# Side-chain changes in a minibinder for bacterioferritin

The target was bacterioferritin: MRSHPRVTGFLAQALNHEYSAVQQYLTQASLCTLWGLEDWAEGFRHEAREELGHADLLSQRLLLAGMAPGAGSLRPPRPGRDLEEMLCHDTDLEQAAVELYAEAAAMSTRLRDHEAAALFARLHADEEEHLRHLQELRAALAARR

The starting minibinder was: MIKPKSIKDAVRRAKEAIRTLKNKARARWTILIYKIRAKRLTGGDNSKKVEREFKALLRKVER

Predicted starting complex, target first:
Amino acid sequence: MRSHPRVTGFLAQALNHEYSAVQQYLTQASLCTLWGLEDWAEGFRHEAREELGHADLLSQRLLLAGMAPGAGSLRPPRPGRDLEEMLCHDTDLEQAAVELYAEAAAMSTRLRDHEAAALFARLHADEEEHLRHLQELRAALAARR
Amino acid sequence: MIKPKSIKDAVRRAKEAIRTLKNKARARWTILIYKIRAKRLTGGDNSKKVEREFKALLRKVER
Repeated sequence: MRSHPRVTGFLAQALNHEYSAVQQYLTQASLCTLWGLEDWAEGFRHEAREELGHADLLSQRLLLAGMAPGAGSLRPPRPGRDLEEMLCHDTDLEQAAVELYAEAAAMSTRLRDHEAAALFARLHADEEEHLRHLQELRAALAARR
Repeated sequence: MIKPKSIKDAVRRAKEAIRTLKNKARARWTILIYKIRAKRLTGGDNSKKVEREFKALLRKVER
């Protein structure tokens, strides 16, 4: 076996999460376009591209482990009915990503898979920065009222 | 004019926040955050100026 099954399990779980996030953010981008909120639409499109980049890294790692990358069944997107609800659902999604990557990094370290641990730690830090942006966007919208 | 330097201050703060980002690809969210803050502080009369200033910043970051 080229990688420990627990590590490849985290890679597959993360890939599913990342493709689910891409779907949600692209749906939100399309809704924002329909609503005439083009700054927001561009933000969500760009974020979908970032999450697709994460999926690419995870897929490359799965292939190096000798596994076909597959996301499995994606969850239906929860785009939200307005910007505040969109950001609330996105916060939940990104919080789950932060927790997943923290757990994956810790497990990979315990199993001495340092390349996987480094990947998960990098993605963890990136998702923490995204979560902070979501929190700041929510606060900025709330202050507008 | 009320708070004319608020736009300038908001742009300066946005630039500082962008400099500290680990993932520069997400600068677009930072720019949007500071644009929303600037529009709240300046009101509608300055909205076009806010849009121009933050659009210029966004183009610089995307290069």

All structures and outcomes here were predicted by a computational model, and none was tested experimentally.

## A25T+R28W+L58F

With A25T+R28W+L58F, computed binding went up, and this mutant became the current lead. On binder helix 2, T25 kept a hydrogen bond to the backbone of target H46 and added packing against H46 and E47. Binder W28 traded arginine's salt bridge with target E42 for a broad ring that reached H46 and hydrogen-bonded to the D39 backbone. On helix 3, F58 newly touched target D39. The extra packing probably helped, though no single change could be credited.

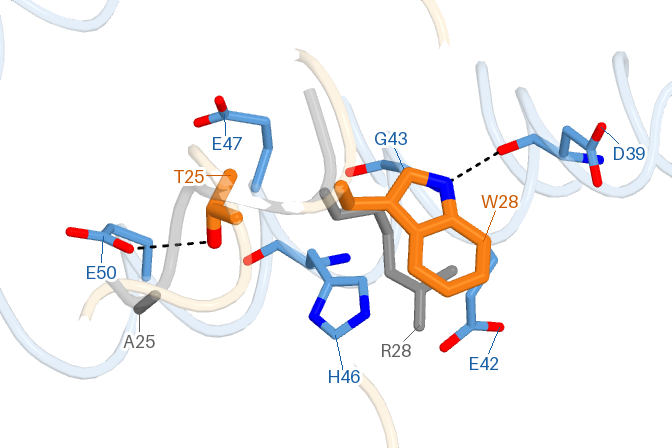
R28W and A25T near target D39, E42, H46 and E50, with old side chains gray, new ones orange and target residues blue. Each close-up shows one of several predicted models, with close polar atoms joined by dashes; only those that persist from model to model count as bonds in the text.

## T25Y+W29Y+K39Q

T25Y+W29Y+K39Q was predicted to bind far worse, and the mutant could not be placed reliably. In the current lead, binder W29 lay among target W40, G43, F44, H133 and L137 and hydrogen-bonded to E47, while binder K39 had no lasting contact. Shrinking that ring, or crowding position 25, may have spoiled the fit.

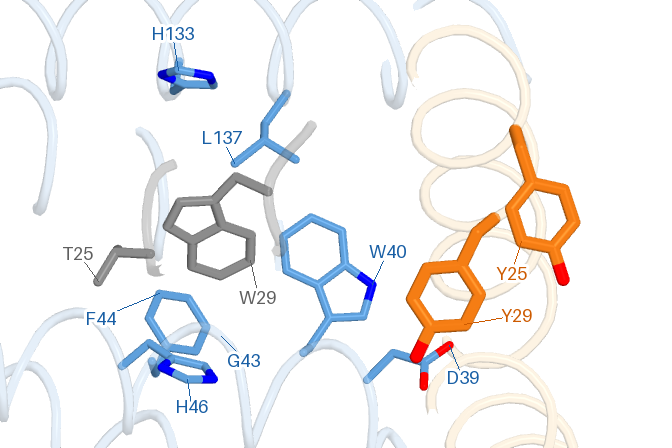
W29Y and T25Y, laid onto the earlier pose, near target W40, F44, H46 and H133.

## R26Y+I33M+K35Q

Predicted affinity decreased sharply with R26Y+I33M+K35Q, again leaving no trustworthy pose. Binder R26 had rested against target E129 and H133, binder I33 against E136 and L137, and binder K35 had paired with D39. Removing positive charge opposite this acidic surface was one possible cause.

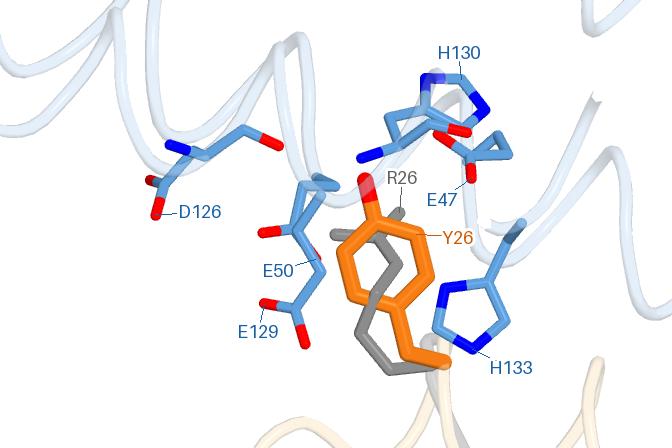
R26Y, superimposed on the earlier pose, near target E47, E129 and H133.

## N46K+E62N

N46K+E62N increased predicted affinity, and both helix 3 changes joined the current lead. Binder E62 had hydrogen-bonded to target H46 while sitting near the similarly negative E42. Neutral asparagine kept the bond and presumably relieved the repulsion. Binder K46 made no stable contact, but its positive charge might have contributed from a distance.

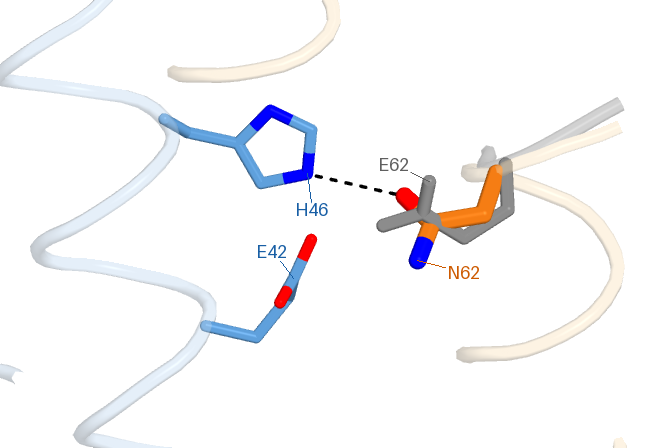
E62N beside target E42 and H46.

## R26K+T30K

For R26K+T30K, computed binding went down steeply. Binder K26 still lay against target E129 and H133 but lacked arginine's salt bridge to E129. Binder K30 exchanged threonine's hydrogen bond to target H133 for a salt bridge to E136, and binder W29 lost its packing on target E47. The new charge pair apparently could not offset the disturbance.

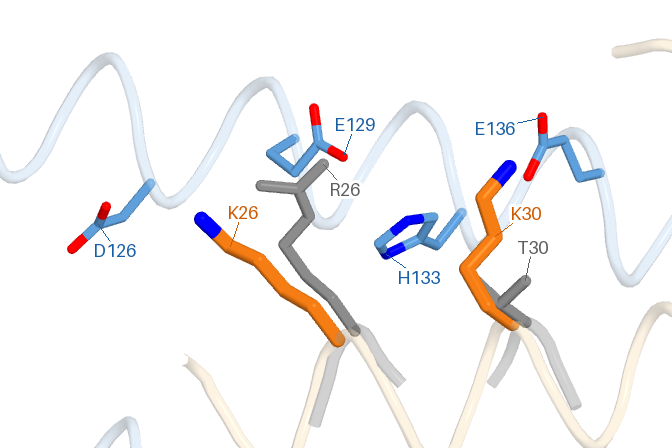
R26K and T30K with target E129, H133 and E136.

## K35I+I36E

The K35I+I36E mutant was predicted to bind much worse. Binder position 35 lost its salt bridge to target D39. Binder E36 hydrogen-bonded to target W40 and touched L141, but brought a negative charge near D39, where isoleucine had offered nonpolar packing on W40 and A140. Turning attraction into repulsion around D39 probably hurt.

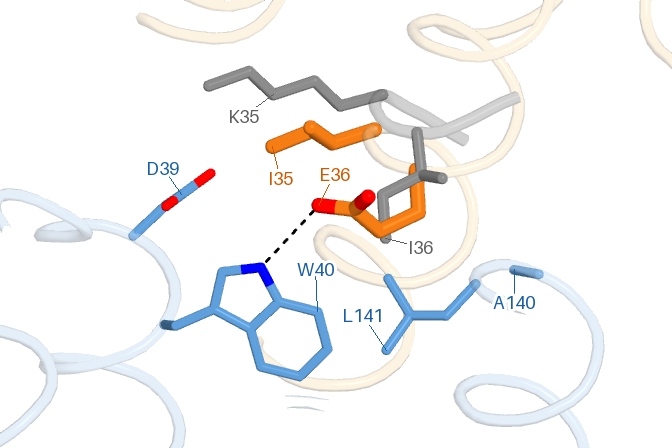
I36E and K35I with target D39, W40, A140 and L141.

## W29V+F58L

W29V+F58L brought a large decrease in predicted affinity, with no dependable placement on the target. Valine could hardly span the surface that binder W29 had covered, and its side chain could not hydrogen-bond to target E47. That seemed the likelier cause, although binder F58's ring against target D39 was also removed.

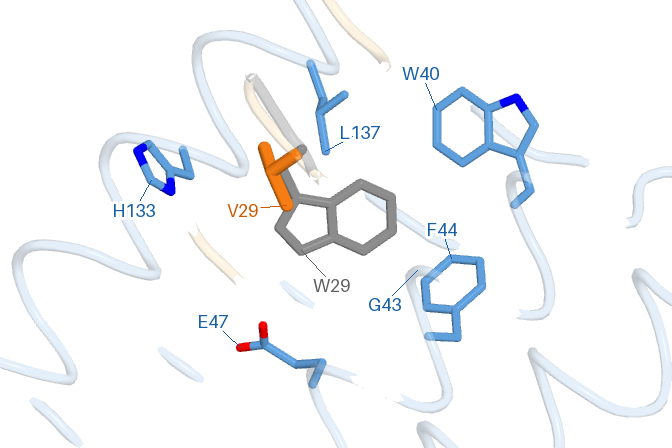
W29V among target W40, F44, E47, H133 and L137.

## R26A+L32M

Computed binding went down with R26A+L32M. Binder M32 extended leucine's contact with target W40 to D39 and L137. However, binder A26 lost the salt bridge to target E129 and only grazed H133, which also lost its hydrogen bond to binder T30. The added packing seemingly did not compensate for the missing arginine.

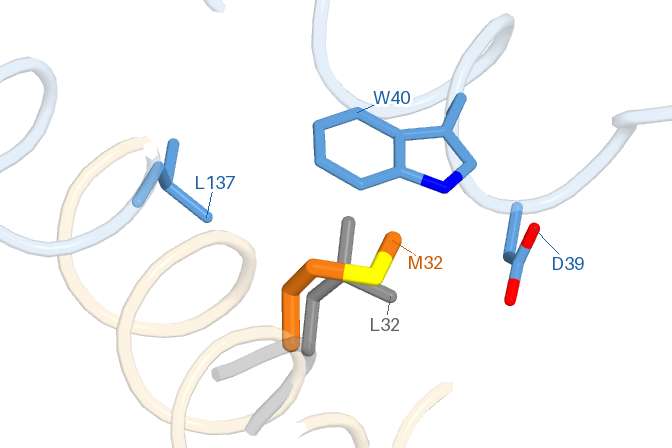
L32M beside target D39, W40 and L137.

## W28Y+K48E+F58L

W28Y+K48E+F58L was also predicted to bind worse. Binder Y28 and L58 kept their predecessors' target partners, and position 48 stayed off the interface. Elsewhere, binder K24 left target H46, while binder R26 gained a salt bridge to target E47. These contacts did not clearly explain the decline.

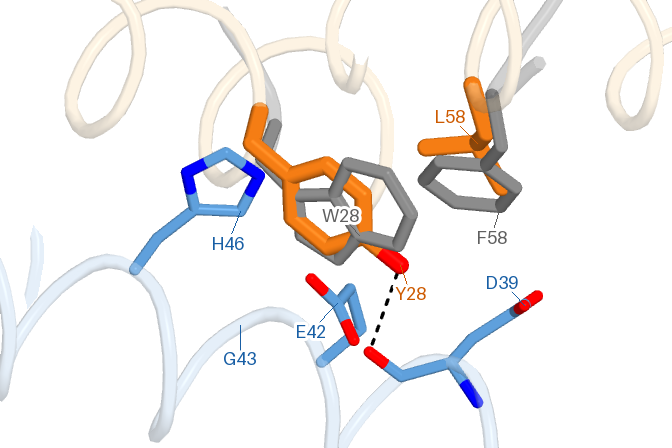
W28Y and F58L with target D39, E42, G43 and H46.

## R40E+K48A

R40E+K48A left predicted affinity about the same, so the current lead stayed. Binder R40 had packed against target A143 and R144 and hydrogen-bonded to their backbones, whereas glutamate merely brushed them. Since binder position 48 had no regular partner, those contacts at the target helix's end looked dispensable.

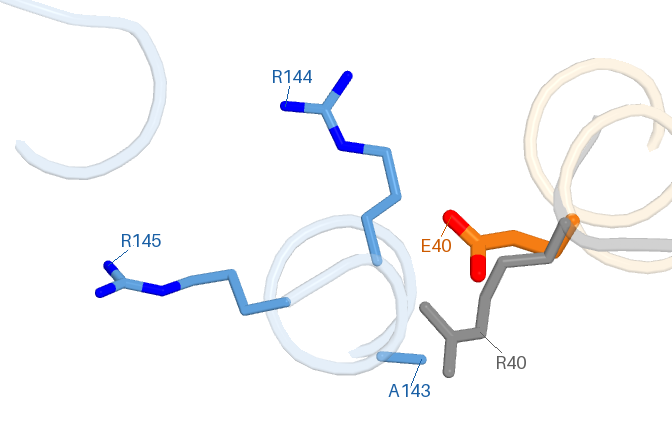
R40E near target A143, R144 and R145.

## I18V+R40E

With I18V+R40E, computed binding was essentially unchanged, and neither change was kept. Position 18, on binder helix 1, made no sustained target contact before or after. Binder E40 only skimmed target A143, again suggesting that the arginine contributed little.

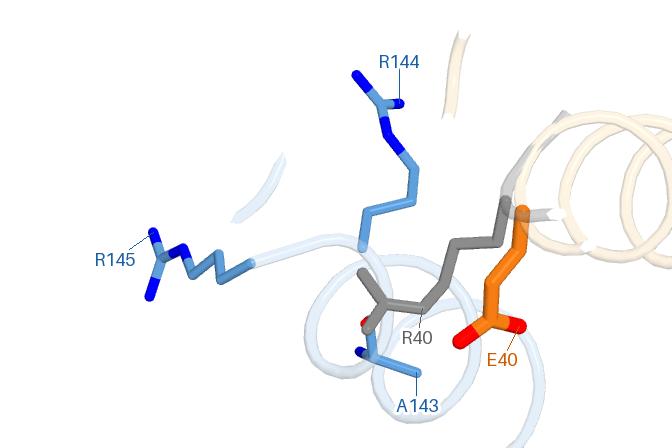
R40E alongside target A143, R144 and R145.

## M1F+K35R+F58Q

Predicted affinity decreased greatly for M1F+K35R+F58Q. At the binder's N-terminus, F1 settled against target E136, and binder R35 preserved the salt bridge to target D39. Polar Q58, however, nearly lost the contact that phenylalanine had made with D39. That loss may have mattered, but the other changes could not be excluded.

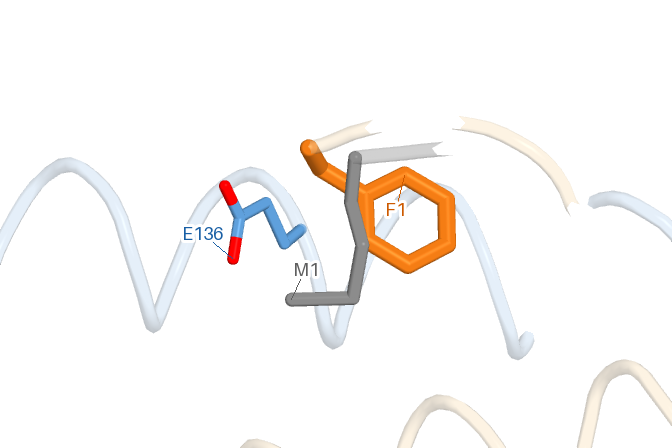
M1F next to target E136.

## K35R+F58I

K35R+F58I likewise sent computed binding far down. Binder R35 still paired with target D39, which binder I58 scarcely reached. Hydrogen bonds from binder W29 to target E47 and from binder N62 to target H46 disappeared, although binder R26 gained salt bridges. A bulkier cation or a missing ring near D39 may have shifted the binder.

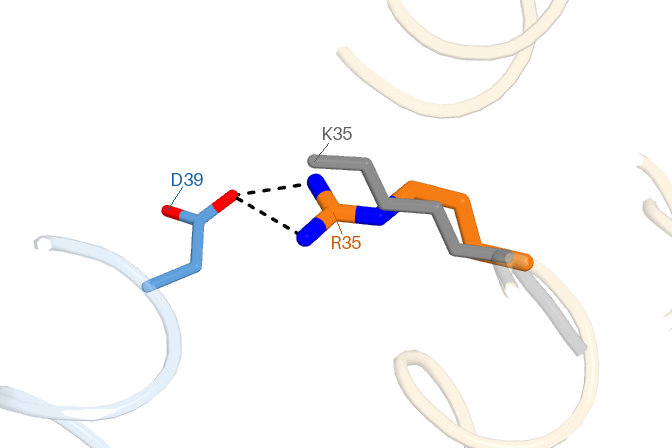
K35R next to target D39.

## W29Y+I33S+R37K

The W29Y+I33S+R37K mutant was predicted to bind far worse. Binder Y29 left target W40, F44 and E47 and met H130 and L134. Small, polar S33 lost most of isoleucine's packing on target E136 and L137, while binder position 37 remained peripheral. Binder K24 and T25 also released target H46, suggesting that the smaller side chains had let helix 2 slip.

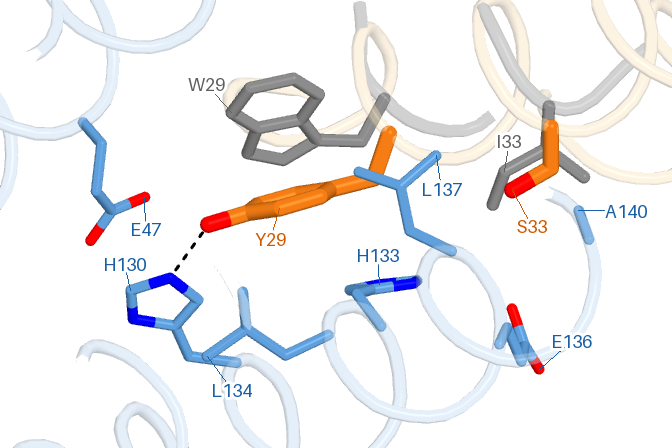
W29Y and I33S with target E47, H130, H133, E136 and L137.

## R37Q+R40E+K48A

Computed binding held roughly steady with R37Q+R40E+K48A, which was not carried forward. Binder Q37 gave up only marginal contacts, and binder E40 touched target R144 without arginine's backbone hydrogen bonds. The bond from binder T30 to target H133 vanished too, so it appeared nonessential.

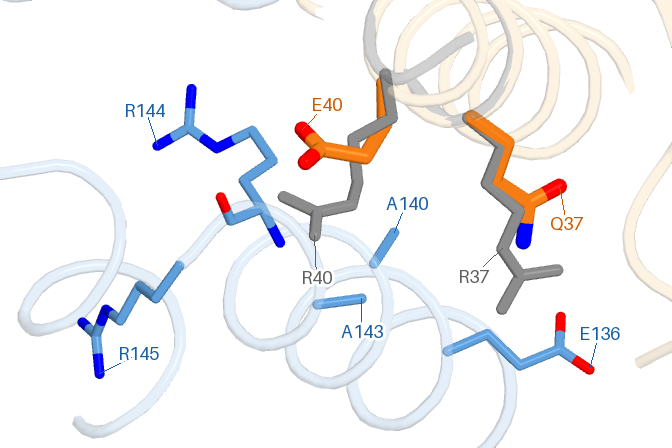
R40E and R37Q near target E136, A140, A143 and R144.

## I36W+R40E

I36W+R40E decreased predicted affinity substantially. Binder W36 retained target W40 and A140 and added L141 and R144, while binder E40 hardly met R144. Because R40E had been tolerated in other mutants, tryptophan was the likely culprit, perhaps too bulky here despite its additional contacts.

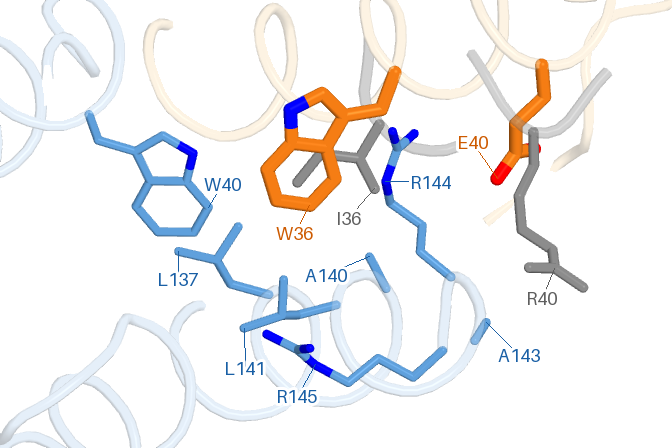
I36W and R40E with target W40, A140, L141 and R144.

## W29Y+R40I

With W29Y+R40I, computed binding went down. Binder Y29 hydrogen-bonded to the backbone of target G43 instead of to E47, and no longer reached W40 or F44. Binder I40 kept only the packing on target A143 and R144. Given the earlier tolerance at position 40, the smaller ring at 29 probably explained the loss.

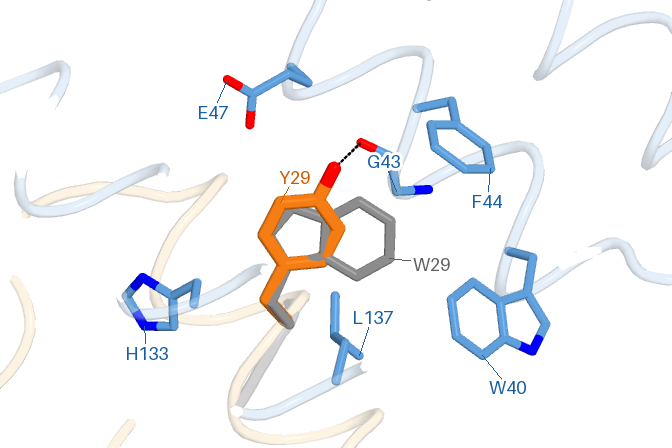
W29Y among target W40, G43, F44, E47 and H133.

## A25T+R28W+N46K+L58F+E62N

The best design overall carried A25T+R28W+L58F and N46K+E62N. It had a confidently modelled interface and was predicted to bind far better than the start.

Its sequence was: MIKPKSIKDAVRRAKEAIRTLKNKTRAWWTILIYKIRAKRLTGGDKSKKVEREFKALFRKVNR

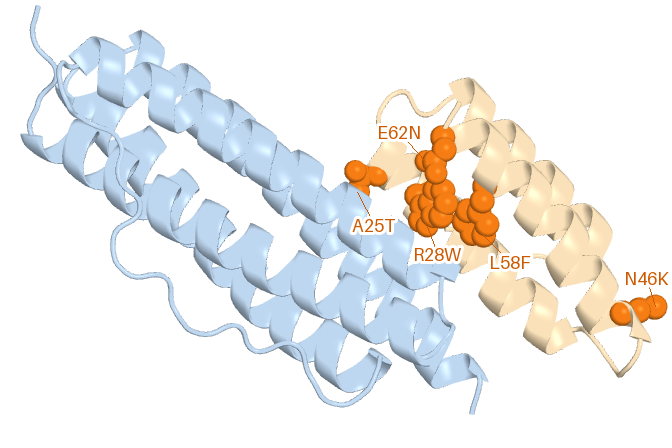
The final complex, with the target pale blue, the binder pale orange and side chains that differ from the start as orange spheres.

The predictions favored an interface carried by binder helix 2, with tryptophan at 29 spanning target W40, F44, H133 and L137. Around it, they favored threonine at 25 and tryptophan at 28 against target H46, medium-sized nonpolar side chains at binder positions 32, 33 and 36, arginine at 26 facing target E129, and lysine at 35 facing target D39. On binder helix 3, they favored phenylalanine at 58 and a neutral hydrogen-bonding residue at 62. These preferences were all inferred from combined changes.

Binder positions 18, 37, 40 and 48 tolerated some substitutions. What the predictions argued against was shrinking binder W29, placing an acid or a bulky ring at 36, and assuming that lysine and arginine were interchangeable at 26 or 35.